User: What surface of probable pectate lyase F, from Ditylenchus destructor, does this minibinder cover?

Target: MKMERREDAATFKGDANATYLVTGGGAKNASDKVFQHNGGGTLTIKDFQVIIFGKLYRSCGNCKENSKNLPRKVIIDTIKATGPALEIAGVNYNYGDSATLKNIQISDDVEEICAYYEGNNNGAEPPVKAQFGPTQDGDGTYCIYKKSDIESS

Starting binder: DDSSKTAKITLKQGNVTLSMSGNSTISFEGLTIEMDTKSAEPGKVKKKYSSKSEDLKKKMAEALKEKGVEVNEDGTFIVDVDKNKDLVVTVKEQ

Here is the predicted structure of the unmutated complex.
Amino acid sequence: MKMERREDAATFKGDANATYLVTGGGAKNASDKVFQHNGGGTLTIKDFQVIIFGKLYRSCGNCKENSKNLPRKVIIDTIKATGPALEIAGVNYNYGDSATLKNIQISDDVEEICAYYEGNNNGAEPPVKAQFGPTQDGDGTYCIYKKSDIESS
Amino acid sequence: DDSSKTAKITLKQGNVTLSMSGNSTISFEGLTIEMDTKSAEPGKVKKKYSSKSEDLKKKMAEALKEKGVEVNEDGTFIVDVDKNKDLVVTVKEQ
């Protein structure tokens, strides 16, 4: 086992029209974030397995390039998430981000499905504004899912 | 219809498939891929990859060559959007 402090499995930086697809495979023992979205555009994660992680997806909360002109969208479709884990998706409500989740299988120790934060562009730690768990619907605007999209195992 | 705006590149490595479209950069497992949709000629898209691993750079160049794409020494290459809507490159770990 490597004791390195690492390492996002992937990072994505593009303009507002960029699109990305990650399908298949998995990650485990991610120290912080598996997928970090530093630019704009839409990332789809499909048919993916993640084990022991902080967050599966996080749009950058404090990148210098953060602005309302670089919204981030994530679509998380059909994953198996095995905790311990803090949250599957984190987005910044004040930059037009959103996360849409469906077909989400989790273990008991996945704490939150989605959270939204107040992001900034100055490196400061973004405060969390809302969190939504496996037995809750998301808010429908930033955290877009229903509890029926979540299956515990 | 977005066929005239971007060329899609798909990388397959092990069980993971990564696809990207649009002007962007992905970093994944030591491989960085930049896509610049602003081309030097109509119907073409300039792309570039880089890595700190010489082995990964060689494997990427070989995989692109198998698809008929020559890669310059600086990691740049040109994709003809009219001939390839999707460029699928498989990089295998031995």

Expert: It covers the target's strands Ala10–Gly14 and Ala18–Thr23 and nearby loops, pairing with them through backbone hydrogen bonds from its own second and third strands. Nothing here has been made or assayed, so all structures and binding effects are predictions.

User: Binder Asn15 bonds backbone to backbone with target Gly25, and Leu18 grazes target Leu21 and Val22. Does N15Y+L18S bind more tightly or loosely?

Expert: More loosely, by prediction, with no reliable pose. Serine may give up useful hydrophobic surface, though tyrosine could also be responsible.

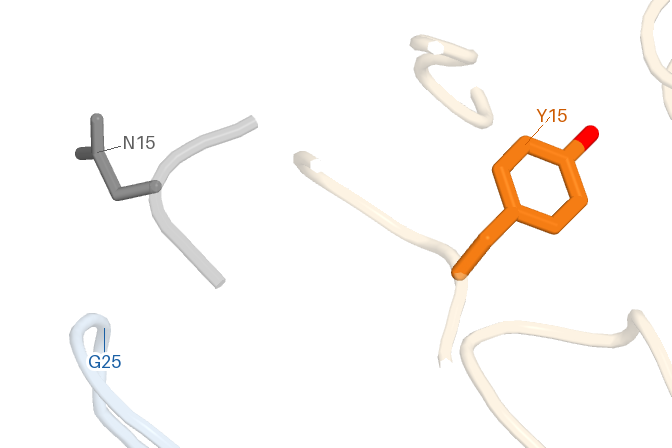
N15Y laid onto the earlier pose near target Gly25, with the old side chain gray, the new orange and target residues blue. Here and below, any dashes link polar atoms that lie close in one sampled model; the text counts only contacts that most of the models share.

User: Met20 rests on target Tyr20, and Ser27 pairs with target Thr11. Is M20K+S27A neutral?

Expert: No, it is predicted to be detrimental, and its placement is uncertain. Lysine's charge may suit the aromatic ring less than methionine does.

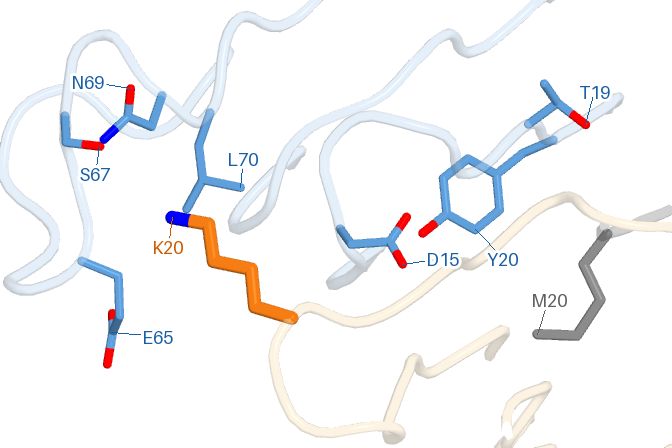
M20K overlaid on the earlier pose near target Thr19 and Tyr20.

User: Val16 skims target Val22–Gly25, Ser19 pairs with target Leu21, and Ser24 touches target Tyr20. What happens with V16I+S19N+S24V?

Expert: Predicted binding weakens, without a dependable pose. Every replacement is larger, so crowding is possible.

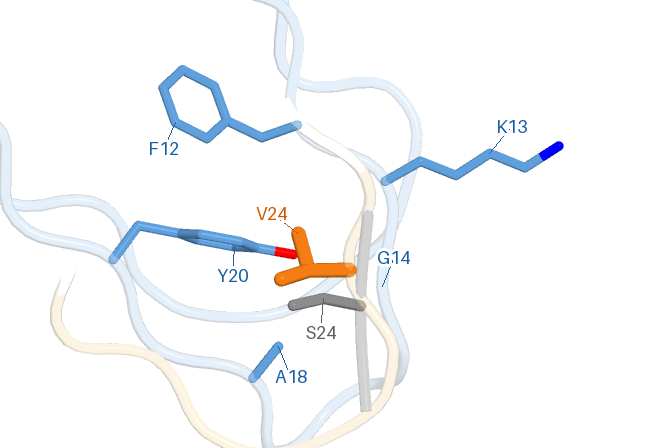
S24V overlaid on the earlier pose near target Phe12 and Tyr20.

User: Is V16G+S19W+S27T tighter or looser? Those binder residues meet target Val22–Gly25, Leu21 and Thr11, respectively.

Expert: Looser in the model, which finds no convincing placement. Glycine's flexibility or tryptophan's bulk might disturb the strand pairing.

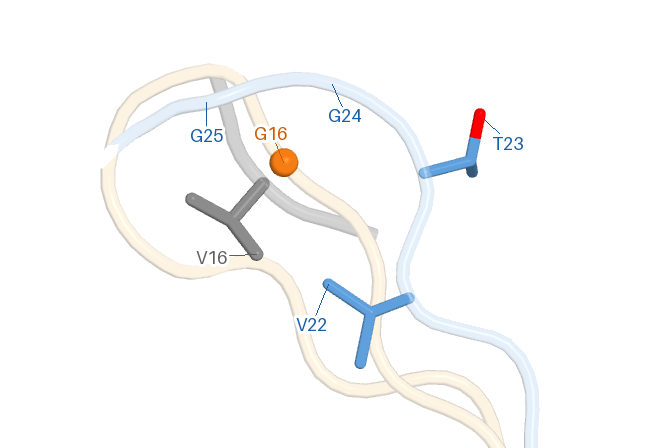
V16G beside target Val22–Gly25.

User: Leu18 grazes target Leu21 and Val22, Ser21 pairs with target Thr19, and Glu29 brushes target Ala9. Is L18V+S21E+E29R neutral?

Expert: No, the predicted benefit is large, and this becomes the baseline. Val18 packs against target Val22, Glu21 keeps the backbone bond, and Arg29 touches target Glu7 and forms a salt bridge with target Asp8. Binder Val16, Asn23 and Phe28 gain packing, while Ile26 leaves target Tyr20. Valine favors strands and arginine complements an acidic loop, so both plausibly help, but neither is tested alone.

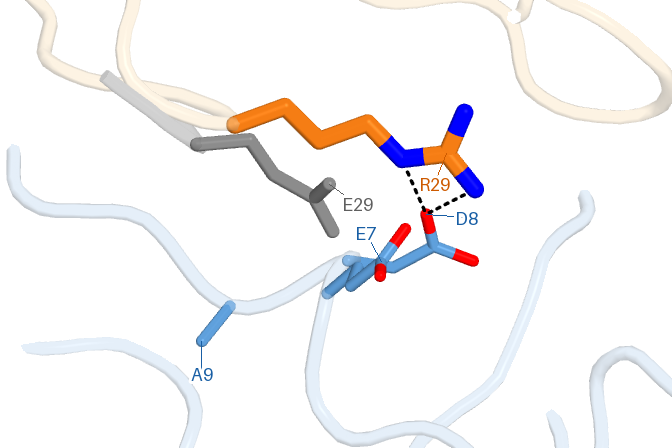
E29R beside target Glu7, Asp8 and Ala9.

User: Asn15 now only brushes target Thr23–Gly25, and Ser24 sits against target Tyr20. What does N15R+S24E do?

Expert: Predicted binding gets much weaker, with no trustworthy pose. A long, charged glutamate may fit poorly in serine's space.

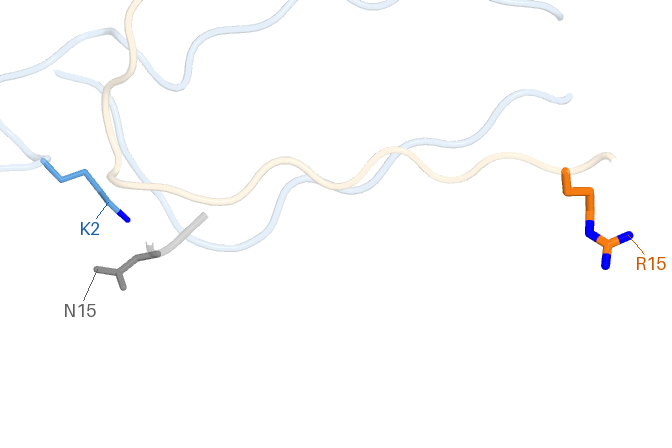
N15R overlaid on the earlier pose near target Lys2.

User: Thr25 pairs with target Lys13, and Arg29 engages target Glu7 and Asp8. Does T25D+R29M tighten or loosen binding?

Expert: It is expected to loosen it greatly. Asp25 keeps its backbone bond and packs on target Lys13, while Met29 contacts target Lys2 and Ala9. Arginine's salt bridge disappears, as does the one from binder Lys38 to target Asp15. The new contacts apparently cannot compensate.

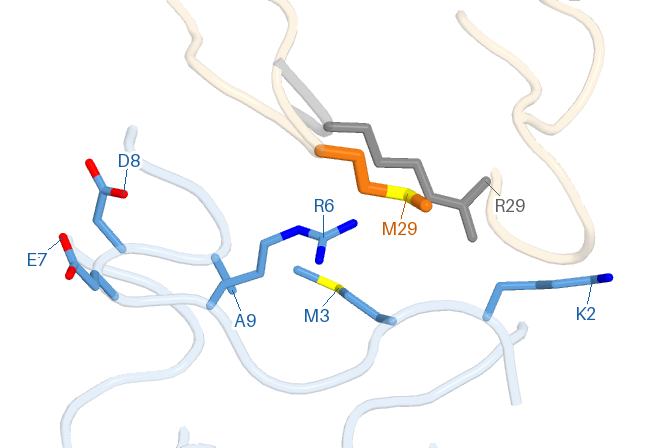
R29M near target Lys2, Glu7, Asp8 and Ala9.

User: Asn15 brushes target Thr23–Gly25, and Ile26 packs against target Phe12. Is N15K+I26T neutral?

Expert: No, it is computed to be strongly detrimental and has no reliable placement. Smaller, more polar threonine probably covers phenylalanine poorly, though lysine may contribute.

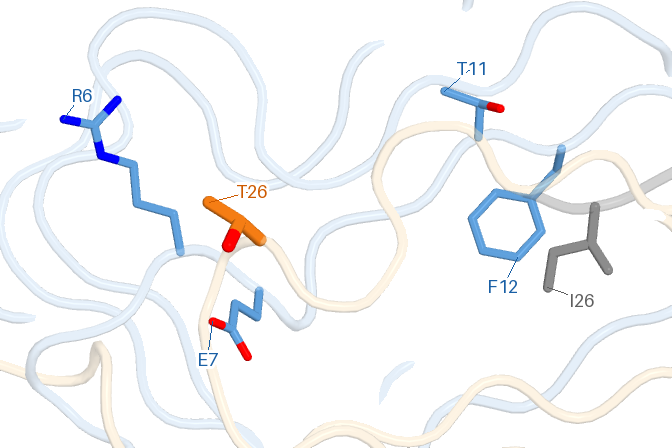
I26T overlaid on the earlier pose near target Thr11 and Phe12.

User: Lys5 and Asn23 hydrogen-bond to and pack on target Asn17 and Asp15, respectively, and Ile26 touches target Phe12. What about K5F+N23S+I26M?

Expert: Predicted binding falls sharply. Phe5 has no lasting contact, Ser23 keeps only its backbone bond, and the binder's Lys38 salt bridge goes. Met26 reaches target Phe12 and Tyr20, but that seems not to offset the lost polar contacts.

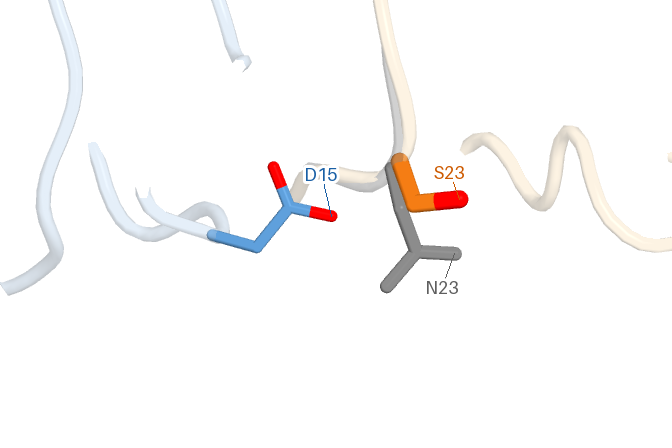
N23S beside target Asp15.

User: Ile26 lies on target Phe12, and Phe28 on target Asp8 and Ala10. Is I26N+F28L tighter or looser?

Expert: Far looser, according to the prediction, with no dependable pose. Both mutations remove hydrophobic surface, which likely undermines the third strand's packing.

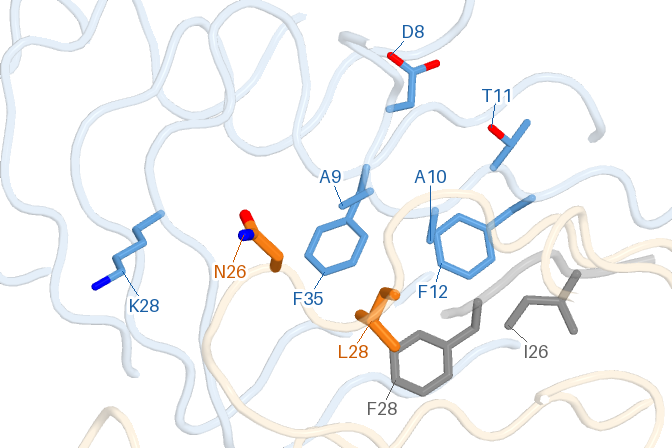
F28L and I26N near target Asp8, Ala10 and Phe12.

User: Val16 packs on target Asp8, Gly24 and Gly25, while Asn23 holds target Asp15. Is V16L+N23H neutral?

Expert: No, the modelled loss is large. Leu16 touches target Gly25 and Phe48, and His23 retains just the backbone bond. Binder Phe28 leaves target Asp8, and the Lys38 salt bridge breaks. Asparagine's compact amide may suit target Asp15 better than a ring.

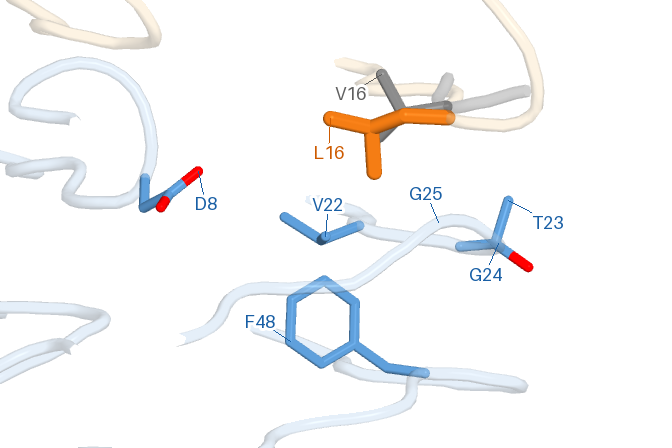
V16L near target Gly24, Gly25 and Phe48.

User: Lys5 bonds to target Asn17, and Ser27 pairs with target Thr11. What happens with K5R+S27Y?

Expert: Binding is predicted to weaken. Arg5 makes no steady contact, while Tyr27 preserves the pairing. Binder Asn15 and Ser24 gain hydrogen bonds, so the contacts do not clearly explain the decline.

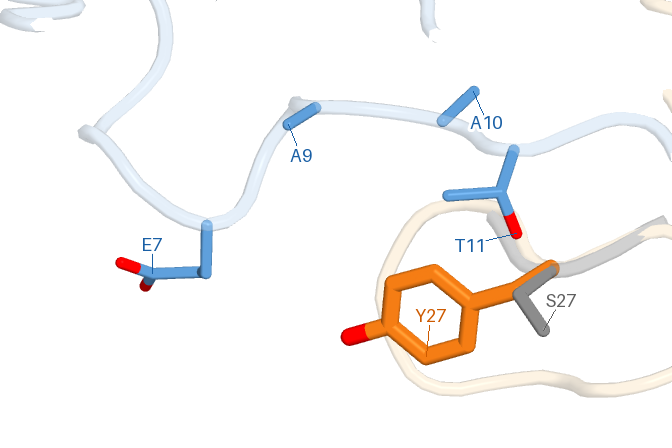
S27Y near target Ala9, Ala10 and Thr11.

User: Asn15 skims target Thr23–Gly25, Asn23 holds target Asp15, and Phe28 covers target Asp8 and Ala10. Is N15D+N23Q+F28Y tighter or looser?

Expert: Looser, the model suggests. Binder Asp15 remains peripheral, Gln23 keeps its packing and backbone bond but loses the side-chain bond, and Tyr28 packs only on target Ala10. The Lys38 salt bridge also goes, so losses around both target aspartates may be responsible.

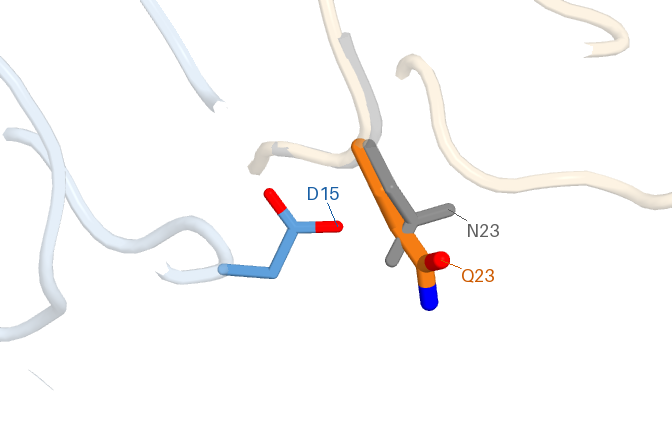
N23Q beside target Asp15.

User: Neither Lys47, in the binder's fifth strand, nor Ser53, in a loop, steadily touches the target. Is K47F+S53N neutral?

Expert: No, it is predicted to be beneficial and becomes the baseline. Neither new residue makes a steady target contact, so the interface offers no explanation. An effect on the binder's own fold is conceivable.

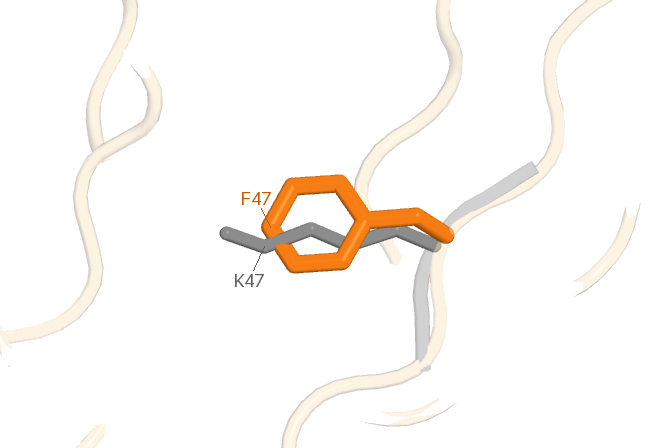
K47F, with no target residue close enough to draw.

User: Lys5 now has no steady contact, Glu21 pairs with target Thr19, and Lys38 forms its salt bridge with target Asp15. What does K5G+E21D+K38I do?

Expert: Expected binding drops steeply. Gly5 stays disengaged and Asp21 keeps the pairing, but uncharged Ile38 merely grazes target Asp15. Binder Arg29 and Phe28 also lose their hold on target Asp8. The missing salt bridges are a likely cause.

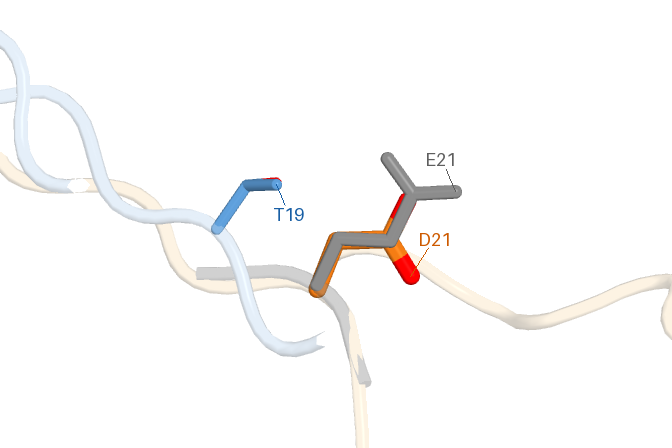
E21D beside target Thr19.

User: Thr17 pairs with and packs on target Thr23, Ser24 touches target Tyr20, and Phe28 covers target Asp8 and Ala10. Is T17S+S24F+F28Y tighter or looser?

Expert: Much looser, by prediction, and the pose shifts. Ser17 keeps only the backbone bond, Phe24 packs on target Tyr20, and Tyr28 scarcely reaches the target. Binder Asn23 loses its packing and Lys38 its salt bridge. The added bulk may displace the binder.

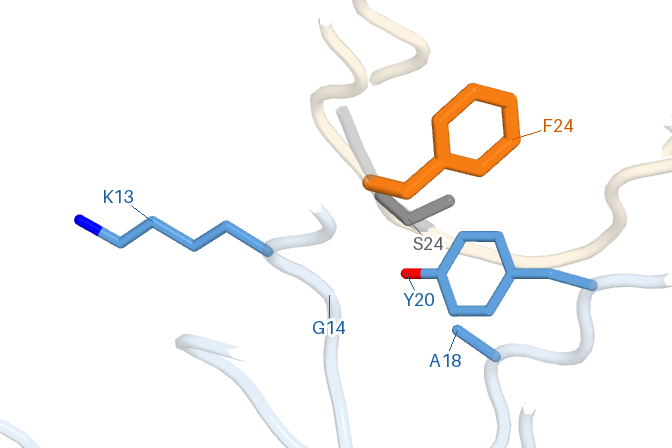
S24F near target Lys13, Gly14, Ala18 and Tyr20.

User: Val18 rests on target Val22, and Ser27 pairs with target Thr11. Is V18P+S27T neutral?

Expert: No, it is predicted to be very detrimental. Thr27 keeps its pairing, but Pro18 makes only glancing contacts, and binder Thr17 loses its bond and packing with target Thr23. Proline probably distorts the strand, outweighing small gains at binder Val16 and Ser19.

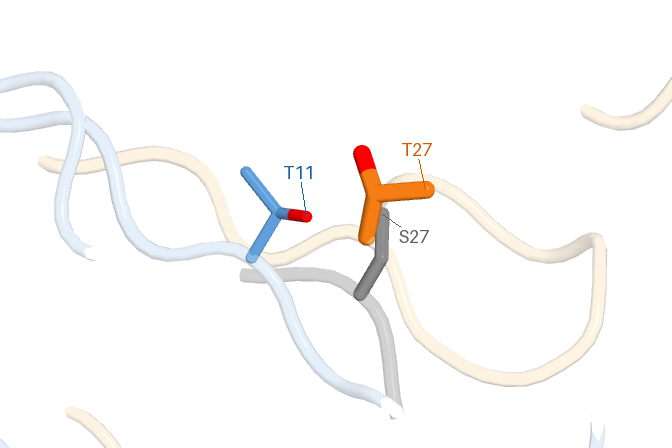
S27T beside target Thr11.

User: Lys5 has no steady partner, and Phe28 packs on target Asp8 and Ala10. What happens with K5L+F28Y?

Expert: Modelled binding gets weaker. Leu5 just brushes target Asn17, and Tyr28 only skims target Ala9 and Ala10. Every design with Tyr28 loses packing on target Asp8, suggesting the extra hydroxyl fits poorly.

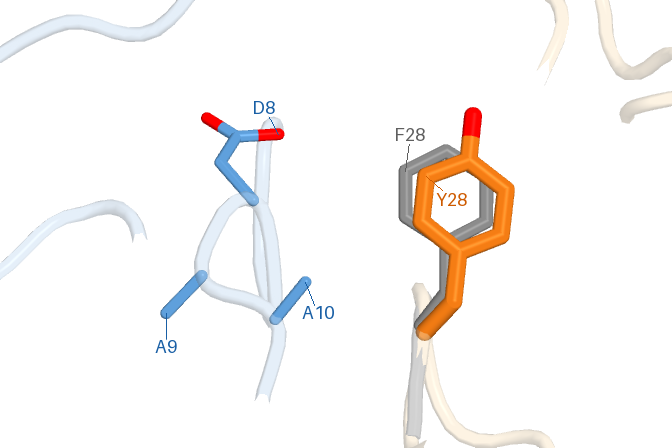
F28Y near target Asp8, Ala9 and Ala10.

User: Which design is best overall, and what does this target want?

Expert: The best carries L18V+S21E+E29R and K47F+S53N. It has a confidently modelled interface and is predicted to bind far better than the start.

Final binder: DDSSKTAKITLKQGNVTVSMEGNSTISFRGLTIEMDTKSAEPGKVKFKYSSKNEDLKKKMAEALKEKGVEVNEDGTFIVDVDKNKDLVVTVKEQ

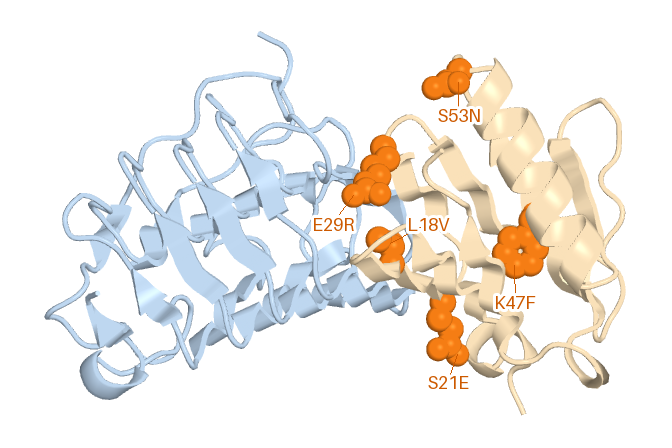
The final complex, with the target pale blue, the binder pale orange and side chains that differ from the start as orange spheres.

The predictions favor intact backbone pairing, from binder positions 15, 17, 19 and 21 to target Gly25, Thr23, Leu21 and Thr19, and from positions 23, 25 and 27 to target Asp15, Lys13 and Thr11.

Between these, they favor hydrophobic side chains: binder Val16 by target Gly24 and Gly25, Val18 on target Val22, Met20 on target Tyr20, Ile26 on target Phe12 and Tyr20, and Phe28 on target Asp8 and Ala10. Binder position 24 seems to prefer a small serine. The acidic loops favor positive partners, binder Arg29 for target Asp8 and Lys38 for target Asp15, with Asn23 alongside.

Mutations always come in groups here, so individual preferences are inferred. Still, the predictions argue against removing those salt bridges, putting proline or glycine in the second strand, enlarging binder positions 15 or 24, making position 26 polar, or replacing Phe28.